The target is a pyridoxamine 5'-phosphate oxidase family protein from Actinomycetota, and the binder is a nanobody; residues are numbered sequentially along each chain as shown.

Target sequence: MSIQIALEDLVELAPEYGPSAYAVVGTDAGPPRITHSPVTFTPHGELVVDIGRSSHRALAERPALALLWPATNEQSMSLIVDCEVVGSLDLDDGGEVRLRPTGAVRHRPA

Starting nanobody: EVQLVESGGGVVQPGGSLRLSCVASRITVSNRWMAWYRQTPGNQRDWLATIFDDGGAVYADSVKGRFTVSRDNAKNTVYLQMNSLRPEDTALYYCRDPLHDYWGQGTLVTVSS

A model of the two together, with the target as the first chain:
């Protein structure tokens, strides 16, 4: 079951889930890349994720990703935020990527 | 409906140059990611270059130093300057808005003696 989250509410809600999320980056072939990565919220509603070089290379081709904060117990819900990448990438070194959220839901396991 | 229209393809000798154009309609190319891909028969489309919303650009290793992506916001056009062309650059070339998954129809480049 999913509950839509207004994007302006995300800044208040997401810190309750902790400073790291699973970053899910699509690839053209095979499974997506998934890493447990630090995430920071900016004052203007953007997010910053710290991810490696291979994720930067995948994002250069497909500049969208999802962030997942898992539920911590049966009475909490996971937070899933869909993002588009803004700004530039660093294909040689990786590092921080700026993100604009495009959608957010809280999700309960079926 | 969004359209991306590539042009500038043709036949060129090895070592030659071409400039491809991608004219957008119903979207603006400014402040937007735009990318170039190519495809040979029987293969997946290969990513070549992306120009970011801030004007920076990144390139696949296979074309770095030979190809340059740029844009002209007044003409709503993205360019791919291709220098030092090789026979393996022969392909159908596409532009793409990768955030919204809009593709052009492609323009054919043939590099042969």
């Amino acid at each position: 079951m999913s509950i839509q989250i207004a994007l302006e509410d995300l800044v208040e809600l997401a810190p309750e889930y902790g400073p790291s999320a699973y970053a899910v980056v699509g690839t053209d072939a095979g499974p997506p890349r998934i890493t447990h990565s630090p995430v920071t919220f900016t004052p203007h509603g953007e997010l910053v994720v710290d991810i490696g070089r291979s994720s930067h290379r995948a994002l250069a081709e497909r500049p969208a990703l999802a962030l997942l904060w898992p539920a911590t117990n049966e009475q909490s819900m996971s937070l899933i935020v869909d993002c588009e990448v803004v700004g530039s990438l660093d294909l040689d070194d990786g590092g921080e990527v700026r993100l604009r959220p495009t959608g957010a839901v809280r999700h309960r396991p079926a | 409906e969004v359209q991306l229209v590539e042009s500038g393809g043709g036949v060129v000798q090895p070592g030659g140059s071409l400039r491809l154009s991608c004219v957008a309609s119903r979207i603006t190319v400014s402040n937007r990611w735009m990318a170039w891909y190519r495809q040979t028969p029987g293969n997946q489309r290969d990513w070549l270059a992306t120009i970011f919303d801030d004007g920076g650009a990144v390139y696949a290793d296979s074309v770095k130093g030979r190809f340059t992506v740029s844009r002209d916001n007044a003409k709503n056009t993205v360019y791919l300057q291709m220098n030092s062309l090789r026979p393996e650059d022969t392909a159908l070339y596409y532009c793409r808005d990768p955030l919204h998954d809009y593709w052009g129809q492609g323009t054919l480049v043939t590099v042969s003696s």

Every structure and every outcome below was computed by a model, and no effect described here has been tested in the laboratory.

## Variant 1: F52->L and D53->E

The first variant made two replacements in CDR2, F52->L and D53->E, and was predicted to bind better than the starting design. It became the current lead. In the start, the binder's F52 lay against the target's G87, S88 and L89, while the D53 side chain hydrogen-bonded to the backbone of G87. After the change, L52 touched only S88, but E53 reached the target's V86 and formed a salt bridge with R100. The binder's W33, unchanged, also gained a hydrogen bond to the backbone of V85. The new charge pairing with R100 is a plausible reason for the gain, although the two replacements came together and neither can be credited alone.

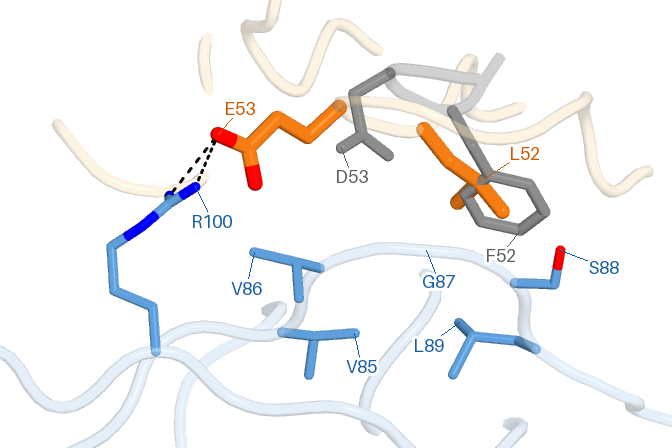
F52->L and D53->E in close-up, with the old side chains in gray, the new ones in orange and the target's V85, V86, G87, S88, L89 and R100 in blue. Throughout, dashed lines are the polar contacts of just the one model drawn; the text counts only contacts that most of the models share.

## Variant 2: E53->F and D54->L

Next, two neighboring acids in CDR2 were replaced with nonpolar residues, E53->F and D54->L. This variant was computed to be far less favorable than the current lead, which stayed in place. In the lead, E53 rested on the target's V86 and paired with the positive charge of R100, while D54 made only slight contact with G87. The model could not place the variant with confidence, so no new contacts can be read. A likely factor is charge: neither phenylalanine nor leucine can form a salt bridge with an arginine.

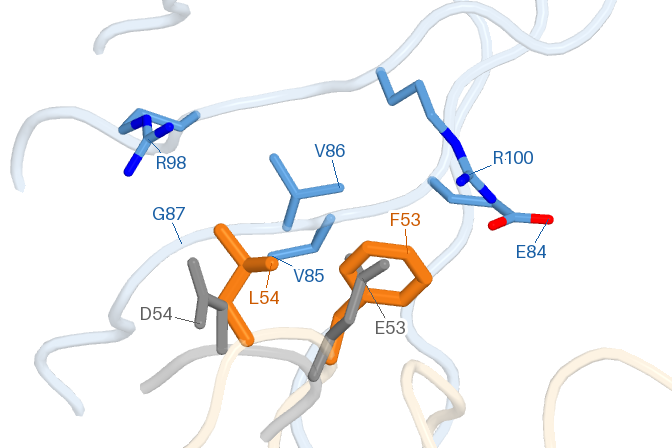
E53->F and D54->L in close-up, with the target's E84, V85, V86, G87, R98 and R100.

## Variant 3: S30->G

This variant carried one replacement in CDR1, S30->G, and was expected to bind about as well as the current lead, so the lead was kept. The binder's S30 had no lasting contact with the target, and neither did G30. With nothing at the interface to lose or gain, a flat result is unsurprising.

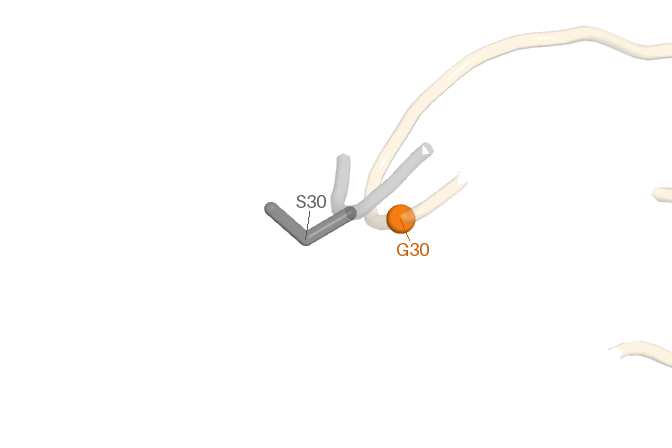
S30->G in close-up, with no target residue near enough to be drawn.

## Variant 4: P98->Y and L99->Y

Here two adjacent CDR3 residues both became tyrosine, P98->Y and L99->Y. By the model, the variant was much less likely to bind than the current lead, and it was not carried forward. In the lead, P98 sat against the target's P63, and L99 touched both P63 and E84. No trustworthy placement came out for the variant, so the fate of those contacts is unknown. Tyrosine is larger than either original residue and carries a polar hydroxyl, which may have suited this small nonpolar contact poorly.

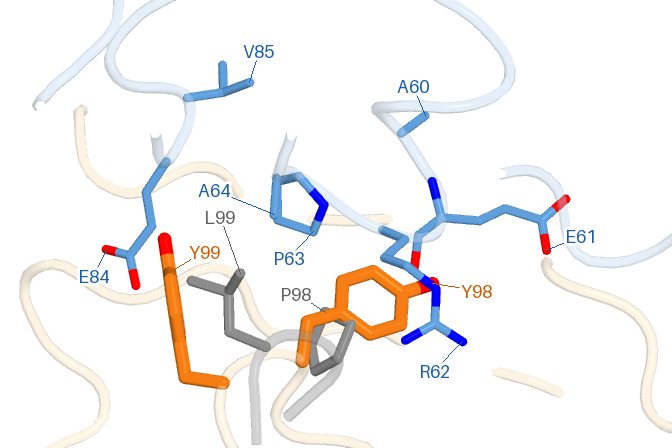
P98->Y and L99->Y in close-up, the variant laid onto the earlier design's pose, with the target's A60, E61, R62, P63, A64, E84 and V85.

## Variant 5: W33->M and Y59->F

One replacement in CDR1, W33->M, was combined with one in CDR2, Y59->F. The variant was expected to be a stronger binder, and it became the current lead. W33 had lain against the target's P63, V85 and L89 and hydrogen-bonded to the backbone of V85; M33 kept only P63 and V85. Position 59 grazed the target's L91 both before and after. Elsewhere, the binder's Y37 gained a hydrogen bond to E61, and L52 moved from S88 to G87 and L89. Perhaps the smaller methionine gave its neighbors room to settle, but the pairing of edits leaves that open.

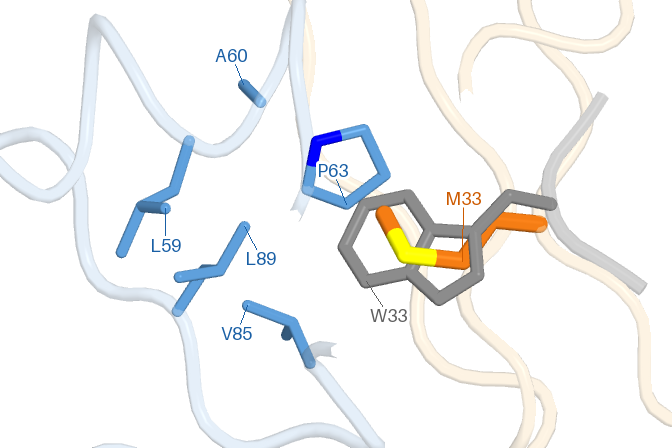
W33->M in close-up, with the target's L59, A60, P63, V85 and L89.

## Variant 6: P98->I and L99->Y

The CDR3 pair was changed again, this time as P98->I and L99->Y. The result was predicted to bind far worse, and the current lead stood. Before the change, P98 touched the target's P63, and L99 lay against P63, A64 and E84. Once more the model gave no reliable position for the variant. Keeping residue 98 nonpolar did not rescue the pair. The larger, more polar tyrosine at 99 may be part of the problem, but it has only appeared alongside a change at 98.

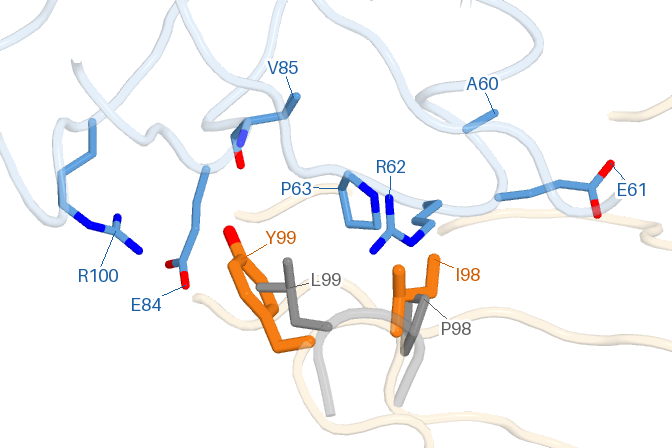
P98->I and L99->Y in close-up, the variant laid onto the earlier design's pose, with the target's A60, E61, R62, P63, E84, V85 and R100.

## Variant 7: E53->G

A single CDR2 replacement, E53->G, removed the side chain at position 53. The variant was computed to be far less favorable than the current lead, and the lead was retained. E53 had been doing three things: pairing with the target's R100, resting on V86, and hydrogen-bonding backbone to backbone with V86. G53 held no lasting contact. The neighboring D54 also lost its own backbone hydrogen bond with V86, though it picked up contact with G87, and L52 gained S88. Because this edit stood alone, the loss can be assigned to position 53. Glycine has no side chain to offer R100, which probably explains much of it.

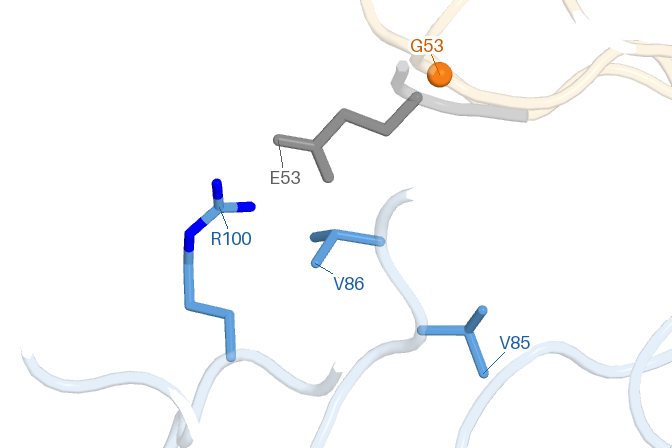
E53->G in close-up, with the target's V85, V86 and R100.

## Variant 8: L52->E and E53->Y

In this variant the acid was, in effect, moved one position along CDR2, through L52->E and E53->Y. It was much less likely to bind, by the model, and the current lead did not change. L52 had touched the target's G87 and L89; E52 touched S88 instead, and its side chain hydrogen-bonded to the backbone of L89. Y53 still lay against V86, but the salt bridge with R100 was gone, as were the backbone hydrogen bonds that residues 53 and 54 had made with V86. An uncharged tyrosine cannot replace glutamate's pairing with R100, which may account for part of the drop.

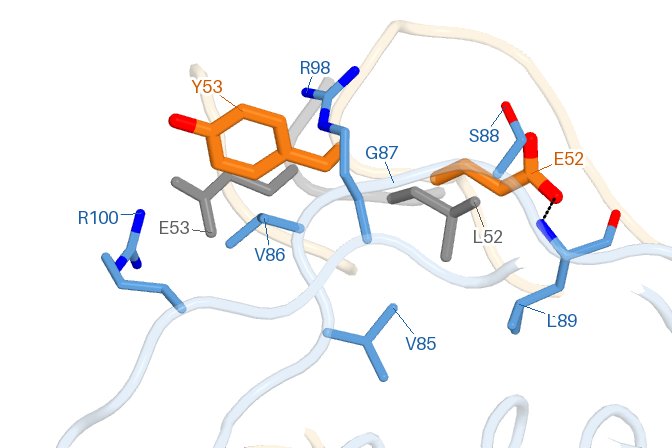
L52->E and E53->Y in close-up, with the target's V85, V86, G87, S88, L89, R98 and R100.

## Variant 9: T50->N and P98->H

T50->N in CDR2 was joined with P98->H in CDR3. The variant was expected to be a far weaker binder, leaving the current lead as it was. The T50 side chain had hydrogen-bonded to the backbone of the target's A60, and P98 had sat against P63. The model settled on no dependable pose, so neither contact can be followed. Histidine is more polar than proline and may be a poorer partner for P63, but the two edits cannot be separated.

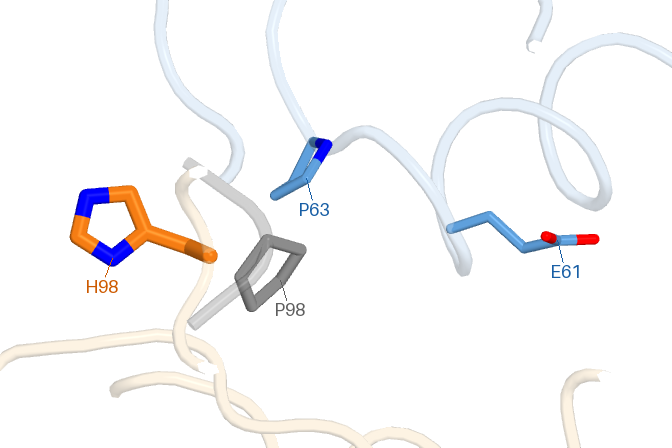
P98->H in close-up, the variant laid onto the earlier design's pose, with the target's E61 and P63.

## Variant 10: V58->L and L99->Q

A mild change in CDR2, V58->L, accompanied a swap to a polar residue in CDR3, L99->Q. Together they were predicted to bind far worse than the current lead, which remained. V58 had touched the target's L89 and L91, while L99 had lain against P63, A64 and E84. The variant had no pose the model could stand behind. Glutamine's polar side chain seems a weaker match for P63 and A64 than leucine, though the extra bulk at 58 could also have contributed.

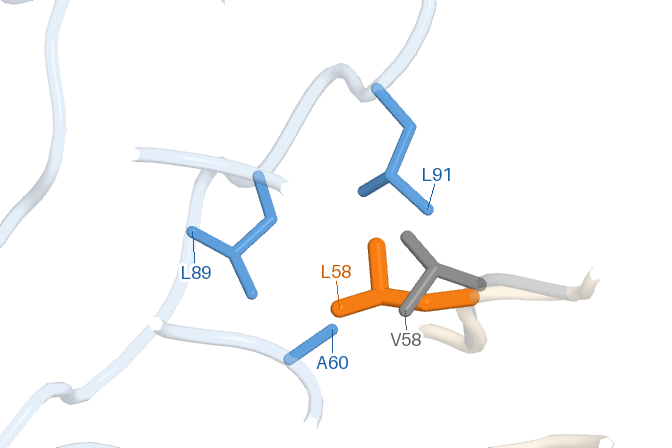
V58->L in close-up, the variant laid onto the earlier design's pose, with the target's A60, L89 and L91.

## Variant 11: E53->N and D54->I

Both CDR2 acids were replaced again, as E53->N and D54->I. This variant was computed to be far less favorable, and the current lead was kept. In the lead, E53 formed a salt bridge with the target's R100 and D54 formed one with R98; both residues also made backbone hydrogen bonds with V86. The variant could not be positioned reliably. Neither asparagine nor isoleucine carries a charge, so losing both salt bridges is a reasonable explanation.

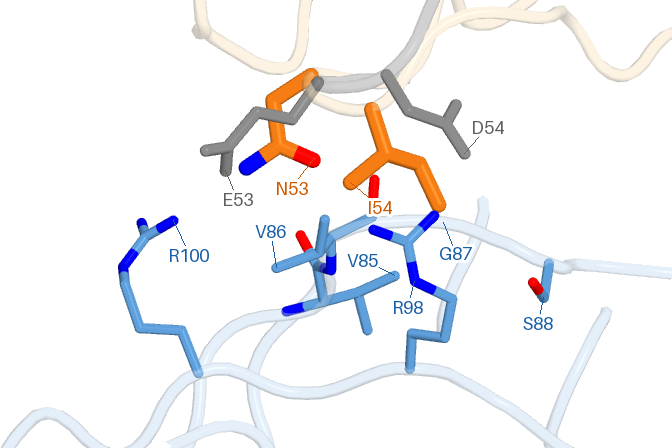
E53->N and D54->I in close-up, the variant laid onto the earlier design's pose, with the target's V85, V86, G87, S88, R98 and R100.

## Variant 12: M34->K

One CDR1 replacement, M34->K, was made by itself. It was predicted to bind far better, and the variant became the current lead. Yet neither M34 nor K34 had a lasting contact with the target. The only shifts were nearby: the binder's Y37 now also lay against the target's E61, and M33 lost its contact with V85. The edit deserves the credit because it stood alone, but these small changes do not explain so large a gain.

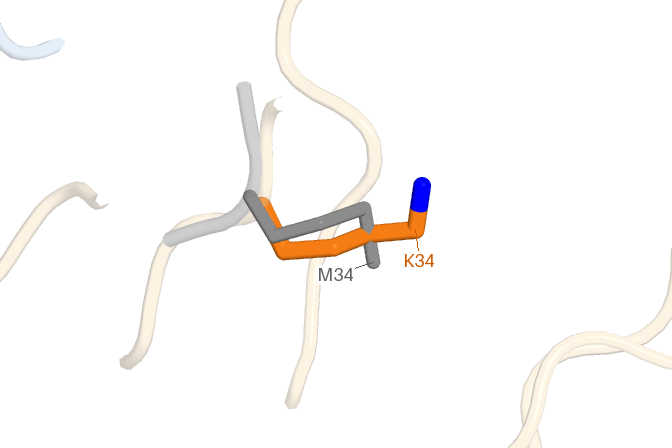
M34->K in close-up, with no target residue near enough to be drawn.

## Variant 13: E53->D and P98->S

This variant shortened an acid in CDR2, E53->D, and made CDR3 more polar with P98->S. By the model it was far less likely to bind, and it did not displace the current lead. D53 kept the salt bridge with the target's R100 but lost both the contact and the backbone hydrogen bond with V86. It also no longer sat near the like charge of E84. S98 still touched P63. Aspartate is shorter than glutamate, which may explain the lost contact with V86; how much the serine mattered is unknown.

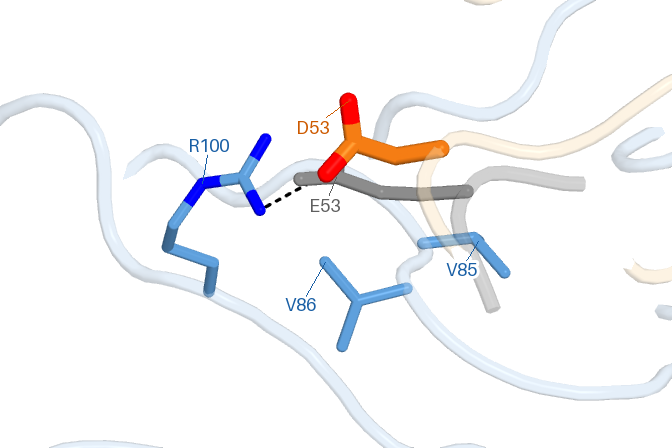
E53->D in close-up, with the target's V85, V86 and R100.

## Variant 14: M33->S and F59->V

Two residues were made smaller, M33->S in CDR1 and F59->V in CDR2. The variant was expected to bind about as well as the current lead, which was therefore kept. M33 had rested on the target's P63, whereas S33 only brushed P63 and V85. Position 59 grazed L91 in both designs. The binder's L99 gained contact with A64. The flat result suggests that neither edited side chain was contributing much, although opposing effects could have canceled.

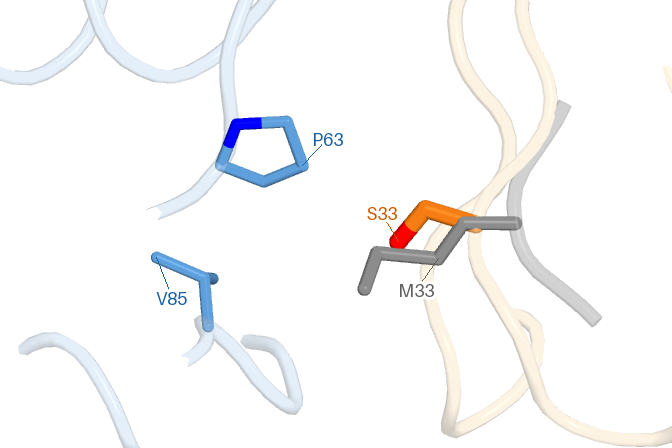
M33->S in close-up, with the target's P63 and V85.

## Variant 15: T50->F and D54->Y

Two CDR2 residues took on aromatic rings, T50->F and D54->Y. The variant was predicted to bind far worse, and the current lead held. The T50 side chain had hydrogen-bonded to the backbone of the target's A60. D54 had paired with R98, touched V86 and shared a backbone hydrogen bond with it. No believable pose emerged for the variant. Phenylalanine's side chain cannot hydrogen-bond as threonine's did, and tyrosine lacks the charge to pair with R98, so either edit could have done harm.

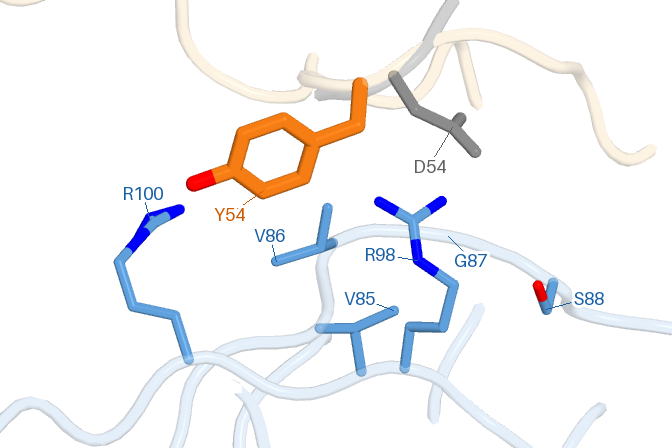
D54->Y in close-up, the variant laid onto the earlier design's pose, with the target's V85, V86, G87, S88, R98 and R100.

## Variant 16: F59->W and P98->N

F59->W in CDR2 was paired with P98->N in CDR3. The variant was computed to be far less favorable than the current lead, so the lead stayed. On paper, N98 gained contacts: it kept the target's P63, added E61, and its side chain hydrogen-bonded to the backbones of A60 and E61. W59 still only grazed L91, and M33 touched V85 again. The binder's R32 came near R100, a pair of like charges that may have been mildly unfavorable. Overall, the contacts do not account for so large a loss.

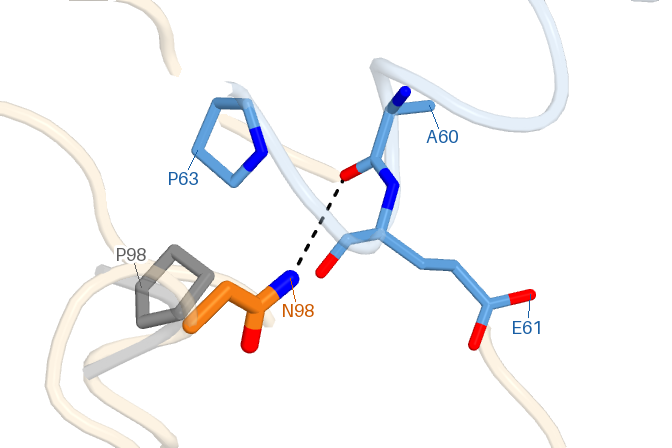
P98->N in close-up, with the target's A60, E61 and P63.

## Variant 17: L52->F and P98->I

The last variant put phenylalanine back at position 52 with L52->F and added P98->I in CDR3. It was expected to be a far weaker binder, and the current lead was unchanged. F52 touched more of the target than L52 had, reaching V85 and S88 as well as G87 and L89, and I98 still lay against P63. R32 formed a salt bridge with E84 but also sat near the like charge of R100. Meanwhile, W47 lost L91 and D54 lost V86. These mixed changes give no clear reason for the size of the drop.

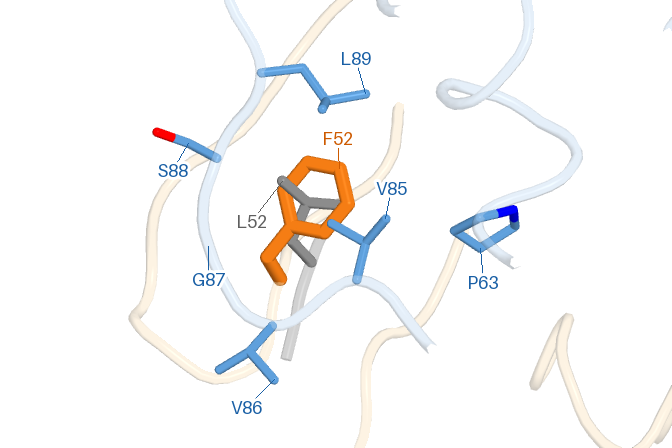
L52->F in close-up, with the target's P63, V85, V86, G87, S88 and L89.

## The final design

The best design overall was the variant made by M34->K, which also carried W33->M, F52->L, D53->E and Y59->F. It was predicted to bind far better than the start.

Final nanobody: EVQLVESGGGVVQPGGSLRLSCVASRITVSNRMKAWYRQTPGNQRDWLATILEDGGAVFADSVKGRFTVSRDNAKNTVYLQMNSLRPEDTALYYCRDPLHDYWGQGTLVTVSS

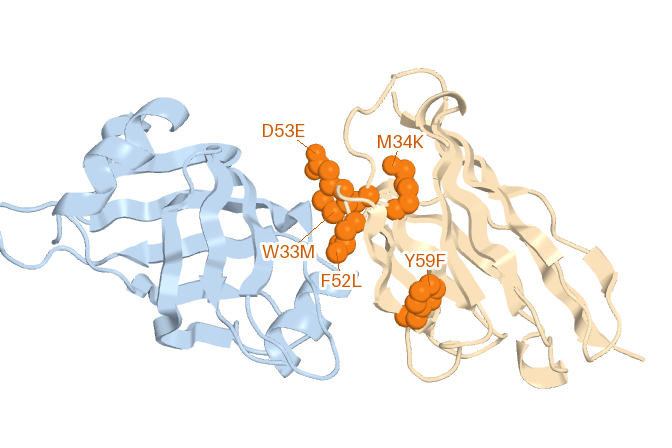
The whole final complex, with the target in pale blue, the binder in pale orange and the side chains that differ from the start as orange spheres.

## What this target wants from a binder

The predictions favor an acidic CDR2 facing the target's two arginines. Position 53 is the best supported: glutamate pairs with R100 and lies along V86, and removing its side chain alone was heavily penalized. Aspartate kept the salt bridge but fared badly in company with P98->S, so length may matter too. D54, which pairs with R98, also looks worth keeping, though it was only ever changed alongside another residue.

Around these charges, the model favors modest nonpolar side chains. Leucine at 52 sits against G87 and L89, valine at 58 against L89 and L91, and proline at 98 and leucine at 99 against P63. Every change at 98 or 99 went with a large predicted loss, but always as part of a pair, so caution there is wiser than a firm rule. T50, whose side chain hydrogen-bonds to the backbone of A60, calls for the same caution.

Positions 30, 33 and 59 appear more tolerant, at least of the small residues tried. Lysine at 34 is strongly favored for reasons the contacts do not reveal. What to avoid, above all, is giving up the negative charge at 53; it is also prudent not to add bulk or polarity at the CDR3 tip, or to assume that more contacts mean a better predicted binder.